User: The target is a STAS/SEC14 domain-containing protein from Thermonema.

Target sequence: MSAEILLNSDVARIEYLPQDSFLKLTLIGNLDKEDYQSTWNFLLDCITEKQPKKILVDQRPMTKASIESRAWLLVKWLPKFKSKVTHPTKVAVLFSKSLAVKIGGEFLVNAASKEVETAQLQVFQDENEAIHWLQE

Starting nanobody, numbered sequentially rather than by an antibody scheme: EVQLQESGGGLVQAGGSLRLSCAASGSTISNRLAGWYRQAPGKQREVVAVISSADRIHYVDSVKGRFTISRDNAKNTVYLQMNSLKPEDTAVYYCNVSPRGPGIASEWGKGTLVTVSS

Predicted starting complex, target first:
């Protein structure tokens, strides 16, 4: 089954595999505030429409996102995600080996796990491990 | 099931305009994710423009400022207005509308050919 490409820009790609109920977001390079917010809001629209059971957020190609963008994600975006995910959902988040990105990412995922009871969220550095966990 | 019929393609000189239409039947397109895609000979199908369930719009960089996606819920139709056409826009254009229900794959129509001559 081929992927349906829902977004393909210099800073982000969203792919959907309907047969697997699988939605993948890839973040690429340096996302300024506008690109970050527009990408995550578009992802939320995709989640709302497709109702995926499995979500992979691959942040390994991302080189920069501001502290303000990450705060916006927790404060503004996450409550909307919580309201849209009404069934058990697994969310795997891939972070680069950069220590600063990894520490910030783990904080985000831990905070999100406390807020969204319908979702299981877990951090990975290896894509194959993330995919195996999503399939369990 | 949604059935899609693309129309509005044709031969046009560079700098010209075309308006593509995607008429949907079998289901409404109100508040549904819809998009236009294109495939040039020997290339993979690529996304051109997508309008989300919340009316957020994404364009691939090569068409920003030149193309406009829209929908008319009363006519159950998605449009792509293509202005300032370039020879590299030559492709078969397909529309896609997300079917209702999780896990259901979208079907693709036959497409409409757009040829832009220099």
């Amino acid at each position: 089954m081929s992927a349906e490409i829902l977004l393909n820009s210099d800073v982000a790609r969203i792919e959907y595999l309907p047969q697997d109920s699988f939605l993948k977001l890839t973040l690429i390079g340096n996302l300024d505030k506008e690109d970050y917010q527009s990408t995550w809001n578009f992802l939320l629209d995709c989640i709302t429409e497709k109702q995926p059971k499995k979500i992979l957020v691959d942040q390994r190609p991302m080189t920069k996102a501001s502290i303000e963008s990450r705060a916006w994600l927790l404060v503004k975006w996450l409550p909307k995600f919580k309201s849209k995910v009404t069934h058990p959902t697994k969310v795997a988040v891939l972070f680069s080996k950069s220590l600063a990105v990894k520490i910030g990412g783990e904080f985000l995922v831990n905070a999100a796990s406390k807020e969204v009871e319908t979702a299981q969220l877990q951090v990975f550095q290896d894509e194959n491990e993330a995919i195996h966990w999503l399939q369990e | 099931e949604v059935q899609l019929q693309e129309s509005g393609g044709g031969l046009v000189q560079a700098g010209g305009s075309l308006r593509l239409s995607c008429a949907a039947s079998g289901s409404t397109i109100s508040n549904r994710l819809a998009g236009w895609y294109r495939q040039a000979p020997g290339k993979q199908r690529e996304v051109v423009a997508v309008i989300s369930s919340a009316d957020r719009i994404h364009y691939v960089d090569s068409v920003k400022g030149r193309f406009t996606i829209s929908r008319d819920n009363a006519k159950n139709t998605v449009y792509l207005q293509m202005n300032s056409l370039k020879p590299e826009d030559t492709a078969v254009y397909y529309c896609n509308v997300s079917p209702r229900g999780p896990g259901i794959a979208s079907e693709w129509g036959k497409g409409t050919l757009v040829t832009v001559s220099s």

Advisor: All structures and binding effects here are computed estimates, untested by experiment.

User: What is your best estimate: does replacing the binder's valine 50 with threonine strengthen, weaken or preserve binding?

Advisor: It weakens it greatly, by this estimate. Val50 in CDR2 rests against the target's Phe42, and the mutant has no reliable docked position. Threonine is similar in size, so the likely problem is a polar hydroxyl at a hydrophobic contact.

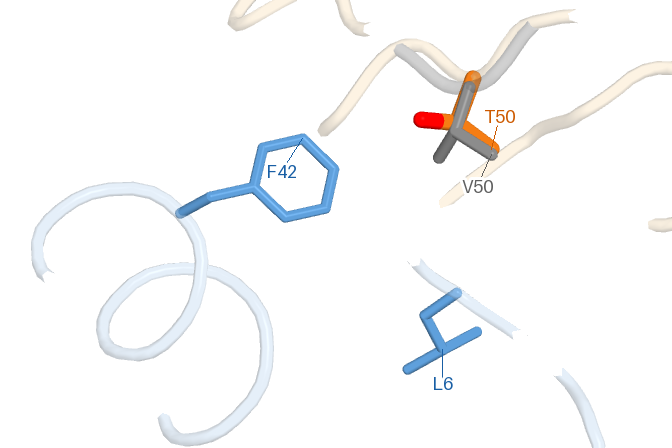
Valine 50 to threonine, overlaid on the parent's pose near target Leu6 and Phe42, with the old side chain gray, the new one orange and target residues blue. In every panel, a dashed line is a polar contact in that particular model; the description keeps to bonds found in a majority of the models.

User: If the parent acquires serine 52 to alanine, arginine 56 to valine and proline 102 to glycine, which way does binding move?

Advisor: Sharply downward, most likely, with no convincing complex predicted. In CDR2, Ser52 hydrogen-bonds to the target's Asp45 and Arg56 forms a salt bridge with it. Neither new side chain can do the same, though losing Pro102's contact with target Gln51 may also matter.

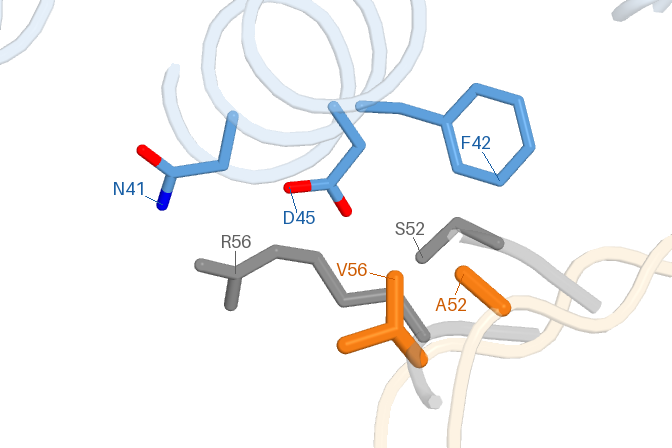
Arginine 56 to valine and serine 52 to alanine, overlaid on the parent's pose near target Asn41, Phe42 and Asp45.

User: Where does a mutant with valine 50 to arginine and alanine 105 to leucine stand relative to the parent?

Advisor: Far behind, as predicted, and its placement is uncertain. Arginine would bring a charge against the target's Phe42, while leucine adds bulk where Ala105 in CDR3 meets target Met1 and Pro18. Either could be responsible.

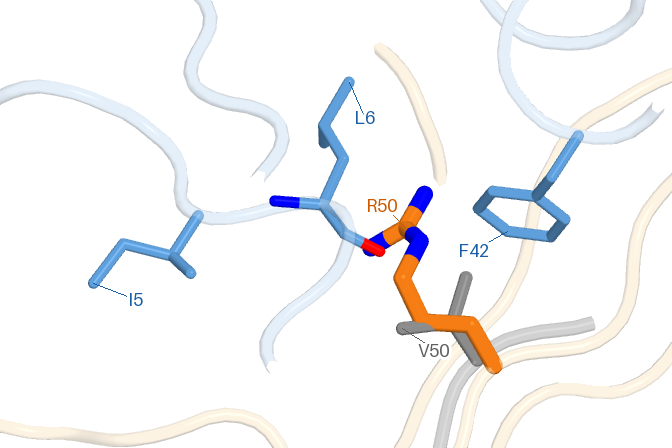
Valine 50 to arginine, with target Ile5, Leu6 and Phe42.

User: Does arginine 32 to serine with serine 53 to isoleucine enhance affinity?

Advisor: No, predicted affinity is comparable, so the parent stays. Position 32 in CDR1 only grazes the target's Glu49 either way. Ile53 in CDR2 turns a faint contact into packing against target Asp45 and Thr48, and binder Gly101 gains a backbone hydrogen bond to Glu49, without net benefit.

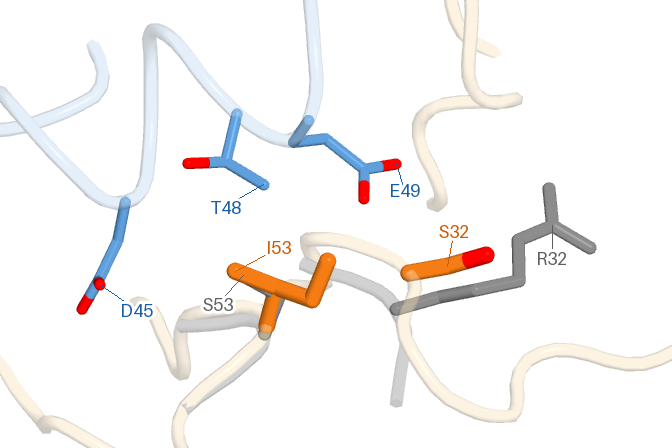
Serine 53 to isoleucine and arginine 32 to serine, with target Asp45, Thr48 and Glu49.

User: Would you estimate that valine 50 to methionine strengthens, weakens or preserves binding?

Advisor: It strengthens it, by this estimate, and this mutant becomes the parent. Met50 keeps the contact with the target's Phe42 and also reaches Leu6, so a longer, flexible, nonpolar side chain seems to fill this patch better. The binder's framework Asp61 also gains a hydrogen bond to the backbone of target Asp10.

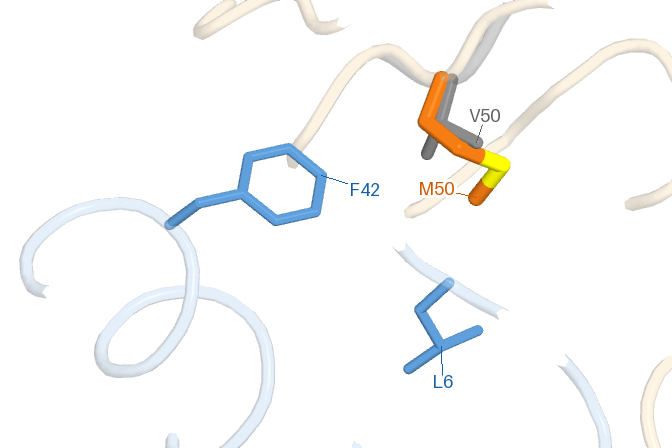
Valine 50 to methionine, with target Leu6 and Phe42.

User: Suppose the parent takes on methionine 50 to lysine and glycine 103 to phenylalanine. Where does binding go?

Advisor: Steeply down, most likely, and no dependable pose emerges. Lysine has methionine's reach but would carry a charge toward the target's Leu6 and Phe42. Phenylalanine could also disturb CDR3 where Gly103's backbone hydrogen-bonds to target Tyr16.

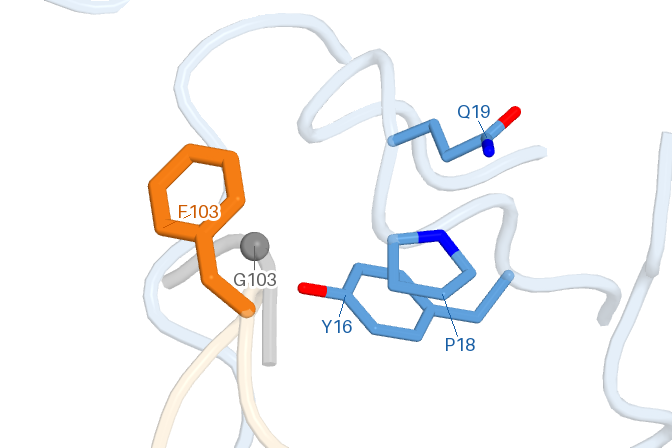
Glycine 103 to phenylalanine, with target Tyr16, Pro18 and Gln19.

User: How does a mutant with leucine 33 to threonine, proline 102 to alanine and serine 106 to methionine compare with the parent?

Advisor: It is predicted to fall far behind, without settling on the target. Leu33 in CDR1 lies against the target's Leu6, Phe42 and Glu49, which the shorter threonine may cover poorly. Methionine also removes the Ser106 hydroxyl that bonds to target Glu4 and Lys50, so the cause is unresolved.

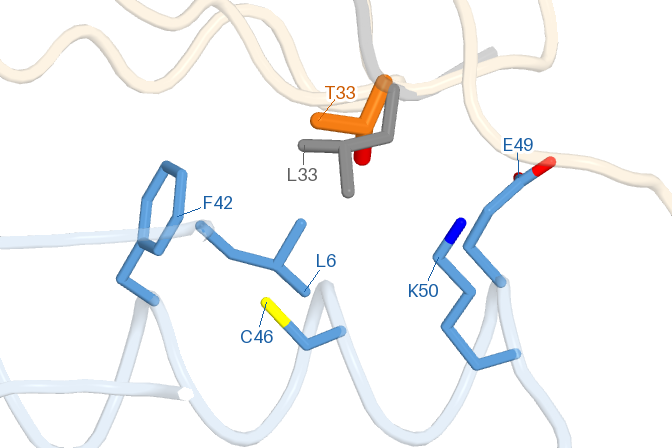
Leucine 33 to threonine, overlaid on the parent's pose near target Leu6, Phe42, Cys46, Glu49 and Lys50.

User: Is affinity enhanced by leucine 33 to asparagine, isoleucine 104 to leucine and serine 106 to aspartate?

Advisor: No, it is predicted to be greatly diminished, with no trustworthy binding mode. Asn33 would put a polar amide on the hydrophobic patch, and Asp106 a negative charge beside the target's Glu4. Ile104 only brushes target Tyr16 and Pro18, making its replacement a less obvious suspect.

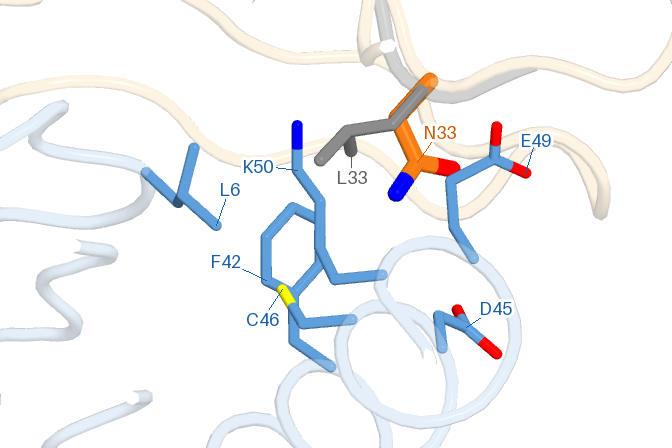
Leucine 33 to asparagine, overlaid on the parent's pose near target Leu6, Phe42, Asp45, Cys46, Glu49 and Lys50.

User: By your estimate, does proline 99 to serine strengthen, weaken or preserve binding?

Advisor: It weakens predicted binding. Pro99 in CDR3 lightly touches the target's Glu49 and Lys50, whereas Ser99 makes no lasting contact. The neighboring Ser98 trades a hydrogen bond to target Lys50 for one to Glu49, suggesting that the loop shifts without proline's rigidity.

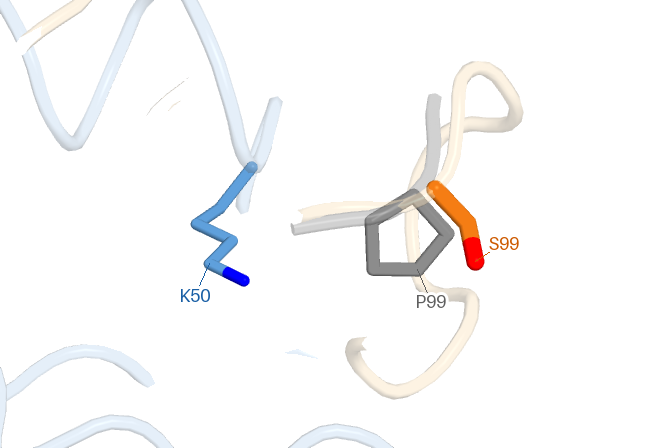
Proline 99 to serine, with target Lys50.

User: If the parent gains arginine 32 to valine, proline 102 to valine and serine 106 to threonine, which way does binding move?

Advisor: A long way down, most likely, leaving the docking in doubt. Arg32 is marginal in this parent, Pro102 meets the target's Gln51, and threonine keeps a hydroxyl where Ser106 bonds to target Glu4 and Lys50. These contacts do not readily explain so large a drop.

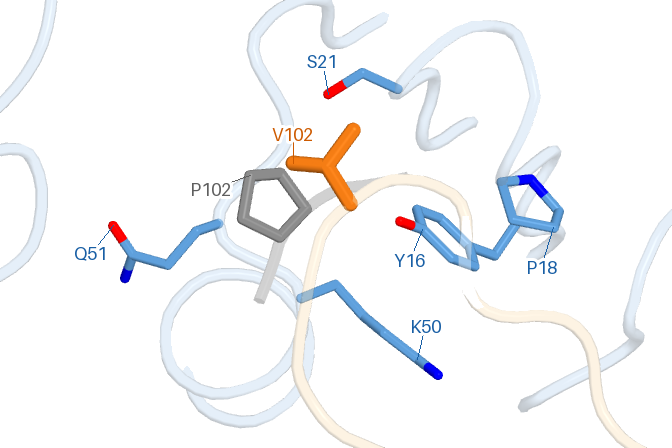
Proline 102 to valine, with target Tyr16, Pro18, Ser21, Lys50 and Gln51.

User: Where does isoleucine 104 to lysine stand against the parent?

Advisor: Level with it in the predictions, so it is not kept. Both side chains merely skim the target's Tyr16 and Pro18, and this CDR3 position is probably exposed enough to tolerate a charge.

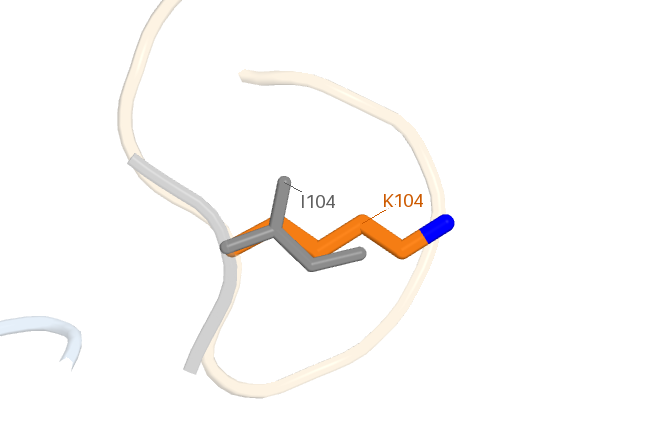
Isoleucine 104 to lysine, with no target residue close enough to be drawn.

User: Does serine 52 to asparagine give enhanced affinity?

Advisor: No, computed affinity is much diminished, and the binder finds no clear seat. Ser52 fits against the target's Phe42 and Asp45 while hydrogen-bonding to the latter. Asparagine can donate hydrogen bonds too, so size or geometry probably matters here.

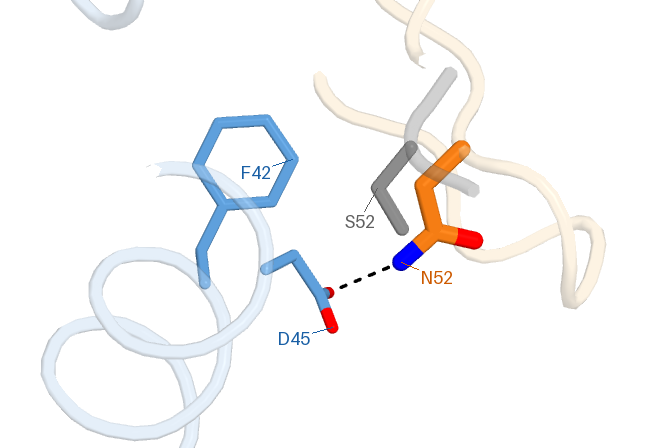
Serine 52 to asparagine, with target Phe42 and Asp45.

User: What is your estimate for alanine 34 to valine with alanine 54 to glutamate: stronger, weaker or unchanged?

Advisor: Stronger, by this estimate, and both replacements enter the parent. Position 34 in CDR1 has no steady target contact before or after. Glu54 in CDR2 packs against the target's Asp45, which alanine hardly reached, and binder His58 gains a hydrogen bond to target Ser38. Two neighboring acids are not an obvious advantage, and neither replacement can be credited alone.

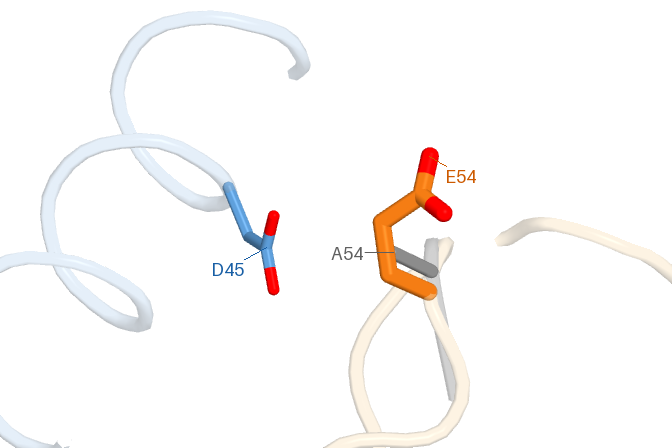
Alanine 54 to glutamate, with target Asp45.

User: With glutamate 54 to glutamine, arginine 100 to glycine and proline 102 to leucine, which way would binding move?

Advisor: Far downward, most likely. Gln54 still meets the target's Asp45, but Gly100 gives up arginine's salt bridge to target Glu49, and Leu102 loses the contact with Gln51. Binder Arg32 also loses the salt bridge it has with Glu49 in this parent. New hydrogen bonds from binder Ser53 and His58 apparently cannot make up for these losses.

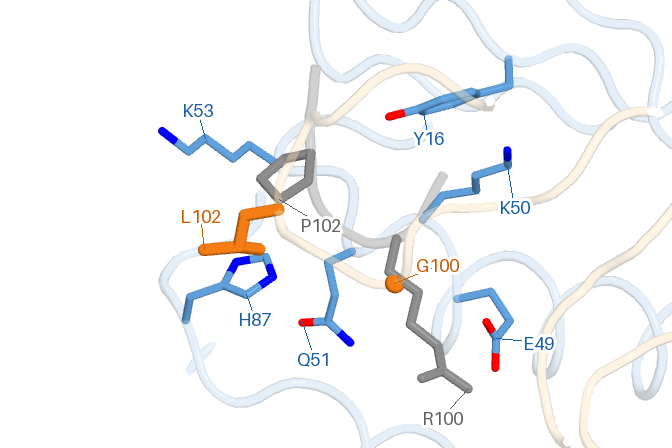
Proline 102 to leucine and arginine 100 to glycine, with target Tyr16, Glu49, Lys50, Gln51, Lys53 and His87.

User: Where does a mutant with serine 52 to leucine and glycine 101 to glutamine rank against the parent?

Advisor: Far behind it, by prediction, with no credible docked arrangement. Leucine adds bulk and cannot replace Ser52's hydrogen bond to the target's Asp45. Glutamine may also restrict the CDR3 backbone where Gly101 bonds to the backbone of target Glu49.

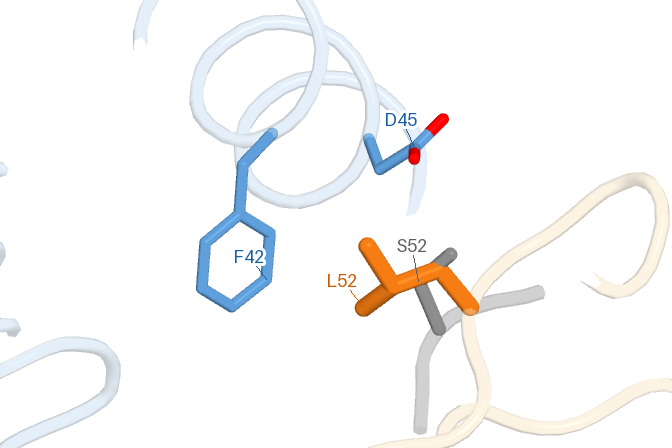
Serine 52 to leucine, with target Phe42 and Asp45.

User: Do arginine 32 to lysine, methionine 50 to leucine and serine 52 to tyrosine enhance affinity?

Advisor: No, expected affinity drops heavily, and the pose is unresolved. Lys32 keeps the charge that pairs with the target's Glu49, and Leu50 stays hydrophobic for target Leu6 and Phe42. A large ring at position 52, where even asparagine fares badly, is the likeliest cause, though it is not isolated.

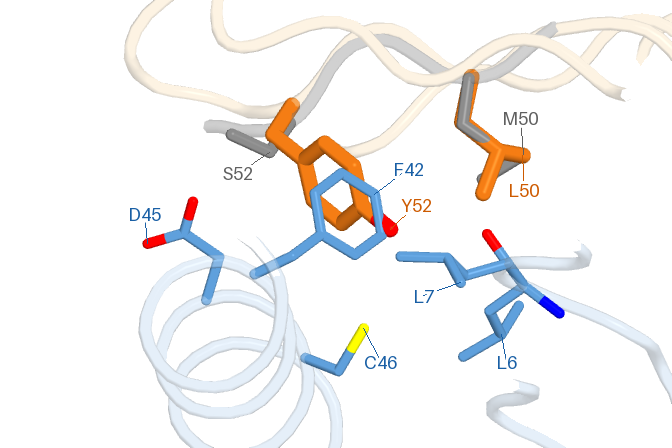
Serine 52 to tyrosine and methionine 50 to leucine, overlaid on the parent's pose near target Leu6, Leu7, Phe42, Asp45 and Cys46.

User: Would you estimate that proline 99 to serine, proline 102 to aspartate and isoleucine 104 to lysine together strengthen, weaken or preserve binding?

Advisor: They strengthen it greatly, by this estimate, and all are kept. Ser99 now hydrogen-bonds to the target's Glu4 and Lys50 through its backbone, and to Glu4 through its hydroxyl. Asp102 and Lys104 make no steady target contact. Binder Leu33 trades packing against target Glu49 for a backbone hydrogen bond, and His58 engages target Asn8, while Val47 and Ser52 lose some packing.

In the earlier parent, Ser99 alone is unfavorable and Lys104 alone is neutral. Removing both prolines may let CDR3 rearrange, but no single replacement can take the credit.

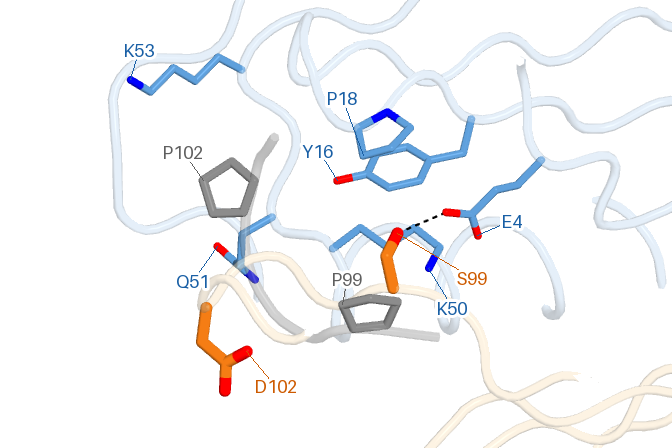
Proline 99 to serine and proline 102 to aspartate, with target Glu4, Tyr16, Pro18, Lys50, Gln51 and Lys53.

User: Which design is best overall, and what does this target want from a binder?

Advisor: The best carries Val34, Met50, Glu54, Ser99, Asp102 and Lys104, and is predicted to bind far better than the start, with a confidently modeled interface.

Final sequence: EVQLQESGGGLVQAGGSLRLSCAASGSTISNRLVGWYRQAPGKQREVVAMISSEDRIHYVDSVKGRFTISRDNAKNTVYLQMNSLKPEDTAVYYCNVSSRGDGKASEWGKGTLVTVSS

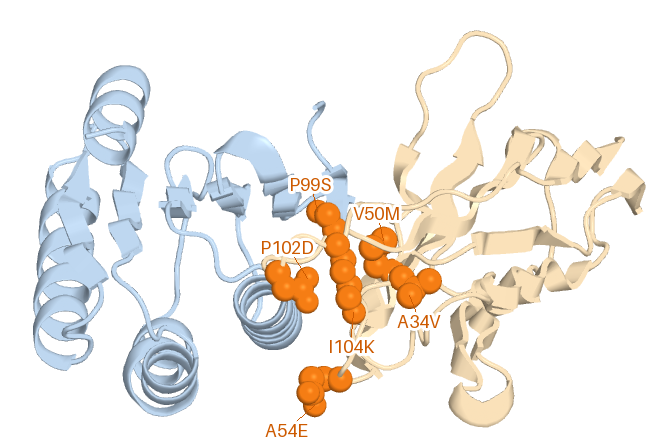
The whole final complex, with the target pale blue, the binder pale orange and side chains that differ from the start as orange spheres.

The predictions favor nonpolar cover for the target's Leu6 and Phe42, supplied by binder Leu33 and Met50. At the target's acidic helix face, they favor a small hydroxyl at binder position 52 and Arg56 for Asp45, with Arg32 and Arg100 near Glu49. Binder Tyr37, His58 and Asp61 hydrogen-bond to the target's backbone at Ile5, Asn8 and Asp10. In CDR3, Ser98 and Ser99 engage target Glu4 and Lys50, while Gly101 pairs with the backbone of Glu49.

They disfavor polar or charged side chains at binder positions 33 and 50 and anything larger than serine at 52, although only Thr50 and Asn52 show this in isolation. CDR3 replacements are best judged together, since the same serine can accompany a predicted loss in one setting and a large gain in another.